# Editing an antibody Fv against archaeal TusA

The starting design is an antibody Fv that sits across a largely helical face of TusA, an archaeal sulfurtransferase. All structures and effects on binding here come from computer modelling, and none has been measured.

Target: MEKLDVRGKVCPLPLFYAKRKISEMEPGEELEVITDDQTAKETIPKWSKIHDQEVVSIEDEDDFIRIRIRKRK

Starting design: VH: EVQLQESGAELVRPGTSVKMSCKAAGYTFTSYDMGWVKQRPGHGLEWIGDIYPGSGSTNYNEKFKGKATLTADTSSSTAYMQLSSLTSEDSALYYCAREDEYPTDAYDYWGQGTLVTVSA VL: DIVMTQSPASLSASVGETVTITCRASENIYFALTWYQQKQGKSPQLLVYNAGFLDEGVPSRFSGSGSGTQFSLKINSLQPEDFGSYYCQHGWDLPFTFGTGTKLEIK

Predicted structure:
Amino acid sequence: MEKLDVRGKVCPLPLFYAKRKISEMEPGEELEVITDDQTAKETIPKWSKIHDQEVVSIEDEDDFIRIRIRKRK
Amino acid sequence: EVQLQESGAELVRPGTSVKMSCKAAGYTFTSYDMGWVKQRPGHGLEWIGDIYPGSGSTNYNEKFKGKATLTADTSSSTAYMQLSSLTSEDSALYYCAREDEYPTDAYDYWGQGTLVTVSA
Amino acid sequence: DIVMTQSPASLSASVGETVTITCRASENIYFALTWYQQKQGKSPQLLVYNAGFLDEGVPSRFSGSGSGTQFSLKINSLQPEDFGSYYCQHGWDLPFTFGTGTKLEIK
């Protein structure tokens, strides 16, 4: 499982870094993104679906959001 | 060094079909979406659809479903668009363009365009 | 479909002037907005991505701004090579529609 902590970053940076990490991964690998940006909760899953990646889970924690994505292509 | 070379101009009759090509060079063809865009004088740019050559997956603008068919041949690094049941409304310049997911999510390289003229 | 509306449709300006072109989306597209430049007789070229980032090699006199539904492209100190047509495009949802276009002509 690849991990990416982008807390403290605001749009568009969380999505930007998530895309960069996914571009470095192999199909089938998972990425866990940790963000405190509420915009990223909308943009990262949407981008992933449009680009045929799998959104595994979106979990709200007390102070952050955990998004898990599996690379499909 | 990325290059998209489109096929030559077409003069065709109404009711026929035409198939144009977009040959890619200088990058891994199967790793980038290829979009297709229509341009008529006075009508700007219209998004037709795209194809991911690595899987053959396509997306179409609903306006062009039944009109355009997108395919790709990975062995020749060539994307194709076929237009069916041609009318004068199909007379246009057609571009292929490569989508770069990172960093831009935009069409960073374009072909030179294929001119289609539908005439009786 | 998300409708992208540009204004003005055409604009005349002199070399050295500063101009601003706008693009409106019919629904929230966050920052998924691209600007293209098309010079007469040429293919479109990527200019600005993600609303405000310049593509490699684009002069710093260009700047993009906006988010949500309202976006702008500003060109400071126009040069002769800047005349042509400008198009916005969204990348938020299918279909990825283009704006109506703005033609920038020399006065």

Binder residues carry H: (heavy chain) or L: (light chain), and target residues have no prefix. Numbering is sequential along each chain.

CDR-H3 lies against the target's Phe16, Lys19, Arg20, Trp47 and His51, while H:Asp33, H:Tyr52 and H:Glu101 gather around its terminal Lys73. The light chain covers the patch from Cys11 to Leu15 and the helix running from Thr39 to Ile50. Each design is built on and compared with the best so far, the incumbent.

## H:E101M

The H:E101M variant, modelled in complex with the target, is seemingly a stronger binder. In CDR-H3, H:Glu101 packs against Trp47 and His51 and forms a salt bridge with Lys73. Methionine keeps the packing and gives up the bridge. A flexible, nonpolar side chain probably suits these rings better than a carboxylate, which is costly to pull out of water. This becomes the incumbent.

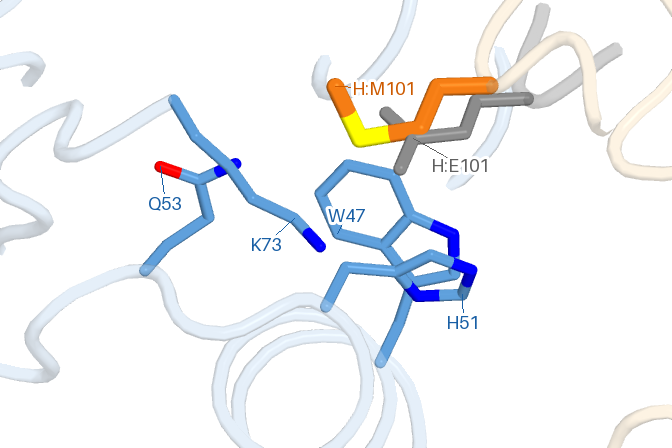
H:E101M near Trp47, His51, Gln53 and Lys73, with the old side chain gray, the new one orange and target residues blue. Dashes in these pictures mark polar contacts in a single prediction; only those that persist from model to model count as bonds in the text.

## H:N59Y

With H:N59Y, predicted binding holds about steady. H:Asn59 in CDR-H2 has no lasting target contact, whereas the longer tyrosine packs on Asp52 and hydrogen bonds to it. L:Leu94 also picks up Ile50. The extra contacts bring no clear benefit, and the incumbent stays.

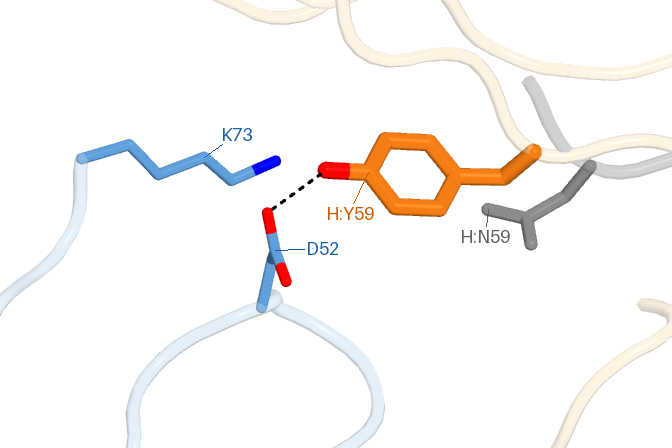
H:N59Y with the target's Asp52 and Lys73.

## H:D105N

All told, the H:D105N variant is predicted to bind much more weakly. H:Asp105 in CDR-H3 forms a salt bridge with Lys19 and hydrogen bonds to Trp47 and His51. Asparagine keeps those hydrogen bonds but loses the bridge, and the H:Met101–Trp47 and H:Tyr102–Arg20 contacts also go. Since the two side chains are so alike in shape, the negative charge is probably what matters. The edit is dropped.

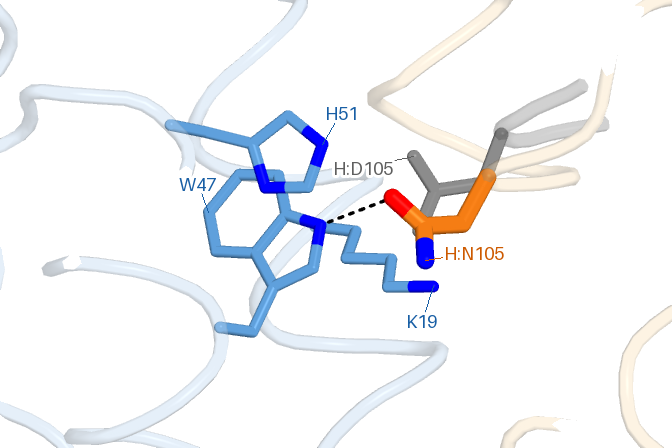
H:D105N with Lys19, Trp47 and His51.

## L:Y30R + L:F31W + L:L94R

Judged against the incumbent, this variant's modelled hold on the target is looser. In CDR-L1, L:Arg30 trades tyrosine's packing on Thr39 and Thr43 for a salt bridge with Glu42, while L:Trp31 keeps Cys11, Pro12 and Leu15 and adds Thr43. In CDR-L3, L:Arg94 hydrogen bonds to the backbone of Ile50, a residue leucine only grazes.

Elsewhere, H:Glu99 loses its hydrogen bond to His51. The new polar contacts may not repay what is lost, but no single edit can be blamed. None is kept.

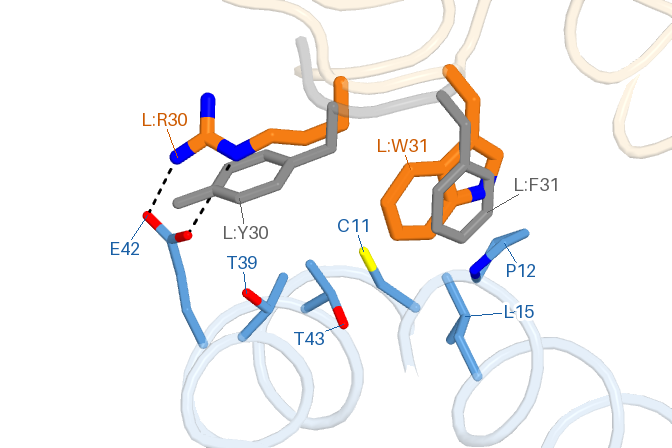
L:F31W and L:Y30R with Cys11, Pro12, Leu15, Thr39, Glu42 and Thr43.

## H:M34I

Grafting H:M34I onto the incumbent leaves its predicted grip essentially unchanged. Neither side chain at this CDR-H1 position makes steady contact with the target, which likely explains the indifference, although H:Pro103 does settle against Phe16. Methionine stays.

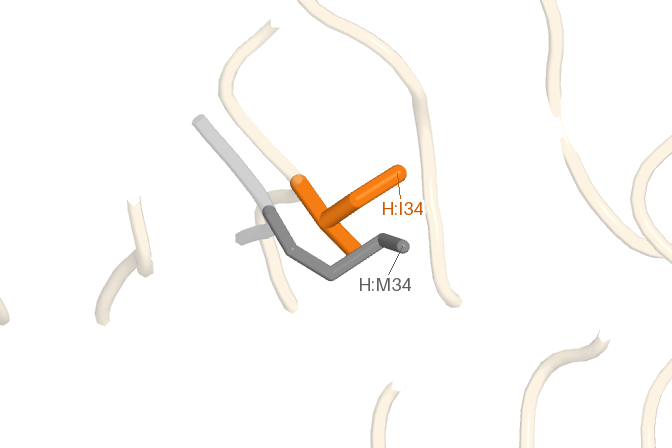
H:M34I, with no target residue near enough to be drawn.

## H:S55T + H:N59Y + H:E99L

This trio raises binding, per the model. H:Tyr59 packs on Asp52 and now hydrogen bonds to both Asp52 and Lys73. In CDR-H3, H:Leu99 replaces glutamate's hydrogen bond to His51 with packing. Position 55 in CDR-H2 stays off the target as either serine or threonine, and H:Met101 slips off Trp47.

H:N59Y alone made little difference, so the gain presumably needs at least one of its companions. Removing another carboxylate beside His51 is a plausible contributor, but it is not isolated. All three edits enter the new incumbent.

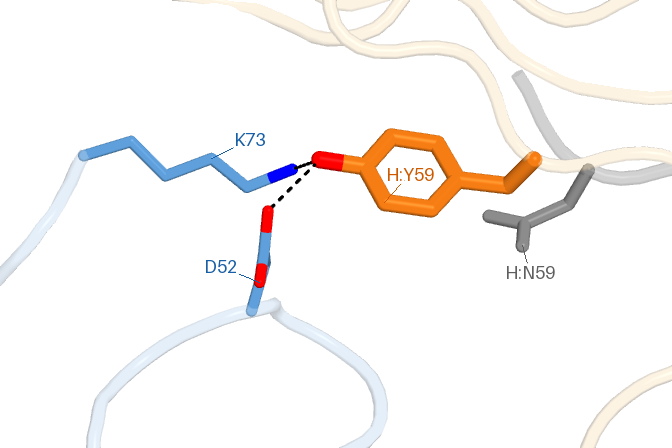
H:N59Y, one of the combined edits, with Asp52 and Lys73.

## H:L99K + H:Y102P + L:Y30E

Modelled in complex with the target, this variant appears to be a far weaker binder. H:Lys99 loses leucine's contact with His51. H:Tyr102 in CDR-H3 spans Phe16, Lys19, Arg20 and Ser23, while proline meets Lys19, Ser23 and Trp47, with a backbone hydrogen bond to Ser23. L:Glu30 keeps Thr43 but loses Thr39 and Glu42.

H:Met101 also leaves His51 and Lys73, and H:Asp105 loses its hydrogen bond to His51. These changes suggest a rearranged CDR-H3, though the blame cannot be divided. The set is discarded.

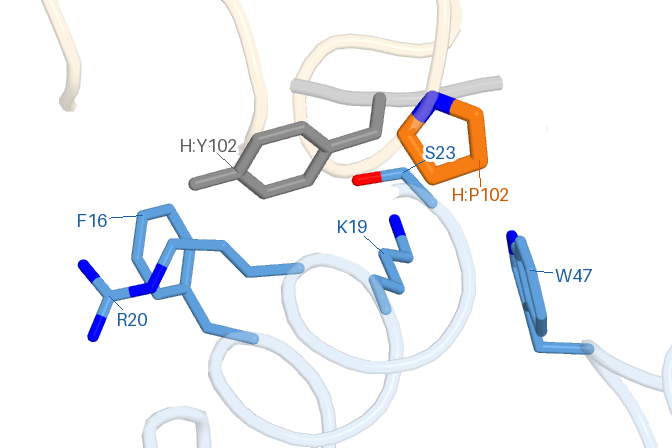
H:Y102P with Phe16, Lys19, Arg20, Ser23 and Trp47.

## L:A32M

With L:A32M, computed binding barely moves. Alanine at this CDR-L1 position has no steady contact, while methionine reaches Leu15, and the H:Pro103 backbone gains a hydrogen bond to Lys19. L:Phe31 already covers Leu15, so more nonpolar contact there may add little. The incumbent stands.

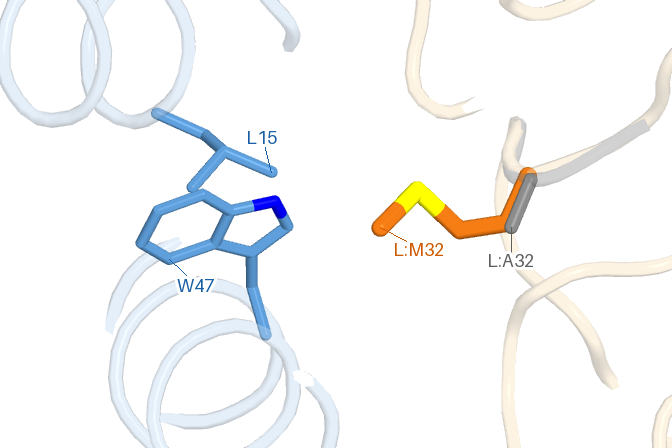
L:A32M with Leu15 and Trp47.

## L:N50Y

Overall, the L:N50Y variant is expected to bind about the same. L:Asn50 in CDR-L2 only brushes Lys19. Tyrosine packs on Leu15 and Phe16, and the H:Pro103 backbone again bonds to Lys19. However, L:Phe31 loses Leu15, so one ring may simply be taking over from another. The edit is not kept.

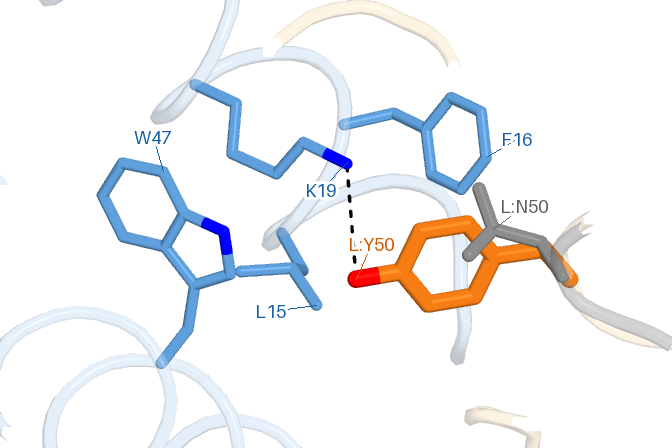
L:N50Y with Leu15, Phe16, Lys19 and Trp47.

## H:D105R

Against the incumbent, the H:D105R variant's predicted hold is far looser. The model cannot place this complex reliably, so arginine's contacts are unknown. It would put a long, positive side chain where aspartate pairs with Lys19 and bonds to Trp47 and His51. As with H:D105N, the inference is that this site needs negative charge. Aspartate stays.

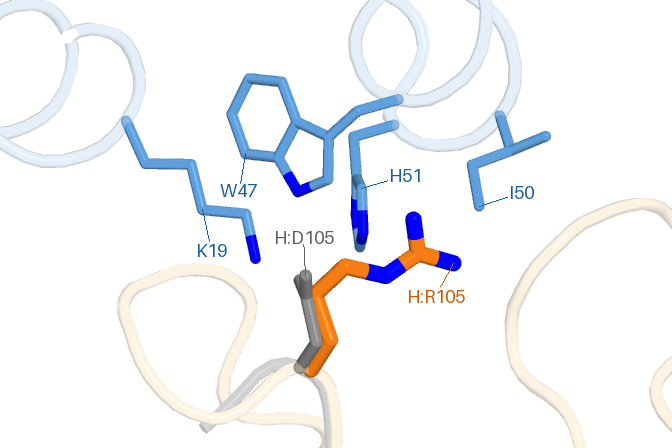
H:D105R laid onto the incumbent's pose, with Lys19, Trp47, Ile50 and His51.

## H:D33E + H:S57E + H:Y102E

Adding these glutamates greatly loosens the modelled grip. H:Glu33 in CDR-H1 preserves aspartate's salt bridge with Lys73. H:Glu57 in CDR-H2 pairs with Arg72 but also sits near the like-charged Asp52, which serine barely reaches. H:Glu102 keeps Lys19, Arg20 and Ser23 but loses Phe16, which L:Asn50 and L:Phe53 pick up.

Repulsion and the missing aromatic ring could both contribute, and their effects are not separated. All three edits are dropped.

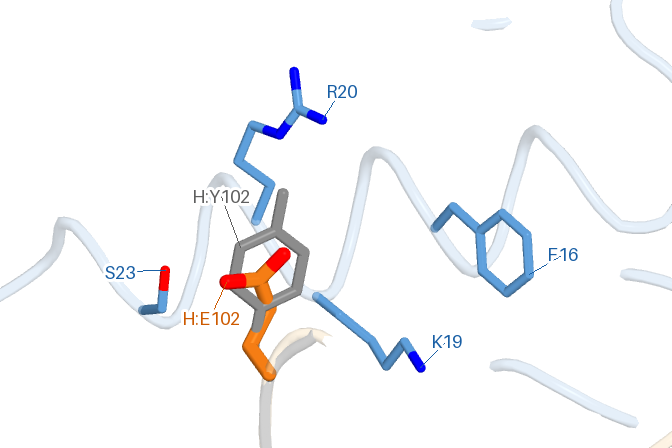
H:Y102E with Phe16, Lys19, Arg20 and Ser23.

## H:D33F

H:D33F makes binding fall sharply, according to the model. No trustworthy pose emerges, so the new contacts cannot be read. Phenylalanine cannot replace aspartate's salt bridge with Lys73, and its bulk may also crowd the site. The incumbent is unchanged.

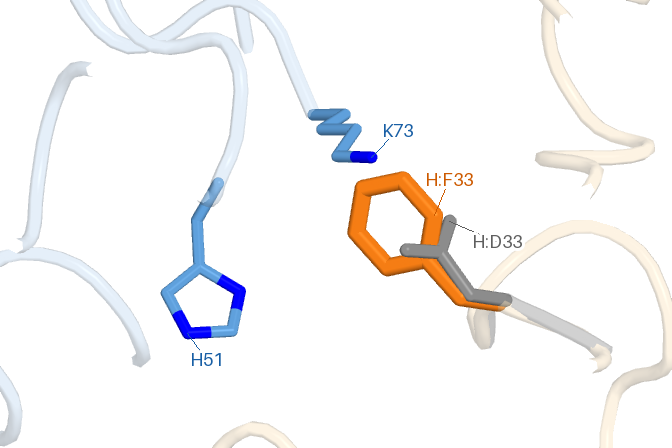
H:D33F laid onto the incumbent's pose, with His51 and Lys73.

## H:Y102W + L:F31L + L:N50Y

This variant, modelled with the target, seems little different as a binder. H:Trp102 covers the same residues as tyrosine. The smaller L:Leu31 keeps Pro12 but loses Cys11 and Leu15, while L:Tyr50 packs on Leu15 and Phe16 and hydrogen bonds to Lys19. Gains and losses may roughly cancel. Nothing is carried forward.

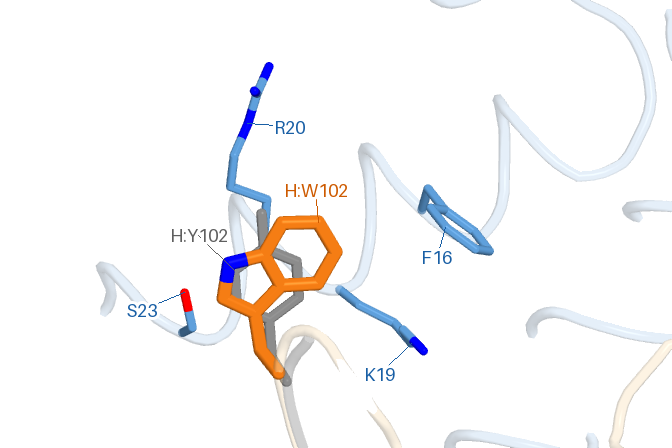
H:Y102W with Phe16, Lys19, Arg20 and Ser23.

## H:Y59P + L:Y30I + L:G91R

With these edits, predicted binding weakens greatly. H:Pro59 loses all of tyrosine's contacts with Asp52 and Lys73, although H:Ser57 gains a hydrogen bond to Asp52. L:Ile30 keeps Thr39 and Thr43 but loses Glu42. L:Arg91 in CDR-L3, like the glycine before it, scarcely meets Ile50.

The H:Met101–Lys73, H:Tyr102–Phe16 and L:Asp93–Lys46 packing also goes. Proline's rigidity or arginine's bulk could be distorting the loops, but neither is tested alone. The set is discarded.

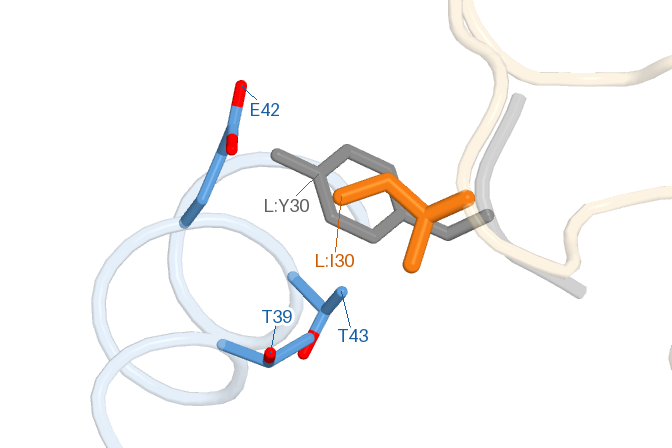
L:Y30I with Thr39, Glu42 and Thr43.

## H:P103D

On balance, the H:P103D variant is predicted to bind more strongly. Proline at this CDR-H3 position grazes Phe16 and aspartate only grazes Lys19, so direct contacts do not explain the gain.

The neighbours shift, though. H:Met101 regains packing on Trp47 and adds a backbone hydrogen bond to it, while H:Tyr102 leaves Phe16 and Arg20 and gains Ile22. Removing proline may let the loop settle better, and negative charge near Lys19 may help. This becomes the incumbent.

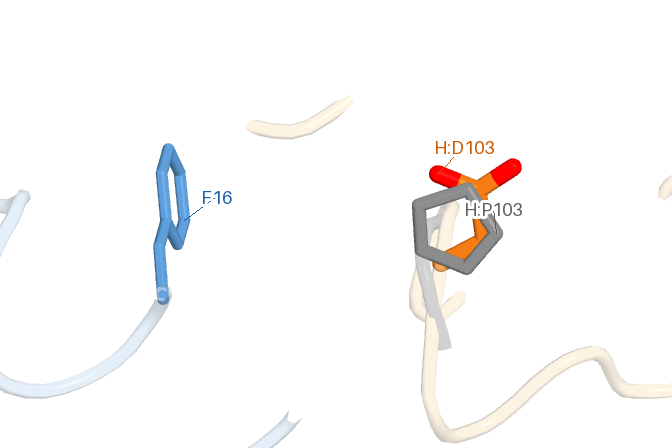
H:P103D with the target's Phe16.

## H:Y59F + H:L99F + L:F96V

Compared with the incumbent, this variant's computed hold is looser. H:Phe59 still packs on Asp52 but lacks the hydroxyl that bonds to Asp52 and Lys73. H:Phe99 packs on His51, which leucine by now only skims. In CDR-L3, L:Val96 gives up phenylalanine's faint contact with Ile50. The missing hydroxyl is a reasonable suspect, but either other edit could matter. None is kept.

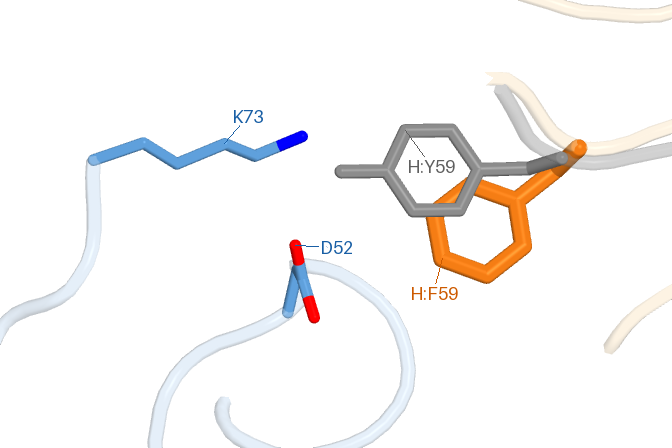
H:Y59F with Asp52 and Lys73.

## L:F53Q

Grafting L:F53Q onto the incumbent leaves the expected grip much as it was. L:Phe53 in CDR-L2 packs on Phe16, and glutamine hardly reaches it. That ring contact appears dispensable, perhaps because L:Phe31 and L:Asn50 also cover Phe16. The incumbent stays.

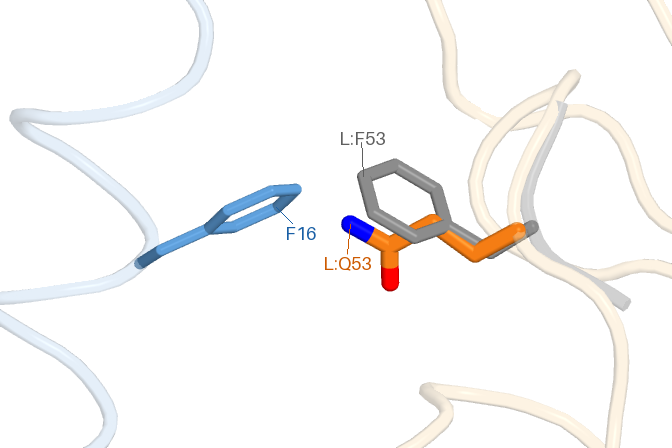
L:F53Q with the target's Phe16.

## The final design

The best design carries H:S55T + H:N59Y + H:E99L + H:E101M + H:P103D, with the light chain unchanged. It is predicted to bind far better than the start, and its interface is modelled with confidence.

Final design: VH: EVQLQESGAELVRPGTSVKMSCKAAGYTFTSYDMGWVKQRPGHGLEWIGDIYPGTGSTYYNEKFKGKATLTADTSSSTAYMQLSSLTSEDSALYYCARLDMYDTDAYDYWGQGTLVTVSA VL: DIVMTQSPASLSASVGETVTITCRASENIYFALTWYQQKQGKSPQLLVYNAGFLDEGVPSRFSGSGSGTQFSLKINSLQPEDFGSYYCQHGWDLPFTFGTGTKLEIK

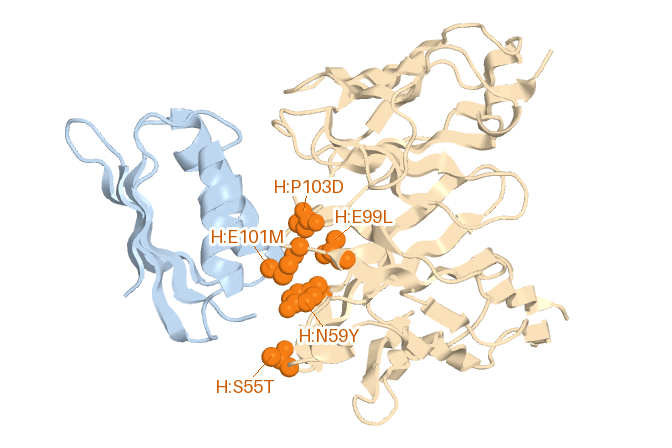
The whole final complex, with the target pale blue, the binder pale orange and side chains that differ from the start as orange spheres.

## What this target wants from a binder

The predictions favor acidic side chains facing the target's lysines. The clearest case is H:Asp105, which pairs with Lys19 and bonds to Trp47 and His51. H:Asp33 against Lys73 also appears important. L:Asp93 pairs with Lys46, though it is never edited.

Between these anchors, the predictions favor nonpolar methionine over glutamate at H:101, against Trp47 and His51, and aspartate over proline at H:103. Leucine at H:99 and tyrosine at H:59, which bonds to Asp52 and Lys73, are supported only as part of a combination.

Aromatic side chains supply much of the remaining surface. H:Tyr102 lies on Lys19, Ile22, Ser23 and Trp47, H:Tyr52 on Lys73, and L:Phe31 on Cys11, Pro12, Leu15 and Phe16. L:Tyr30 and L:Trp92 cover the helix around Glu42 and Thr43. Adding packing near Leu15, or removing the ring at L:53, changes little in the model.

The predictions argue most clearly against neutralizing or reversing the charge at H:105 and against replacing H:Asp33 with a bulky nonpolar ring. More tentatively, since the evidence comes from combined edits, avoid an acid next to Asp52, proline at H:59 or H:102, and giving up the ring at L:30.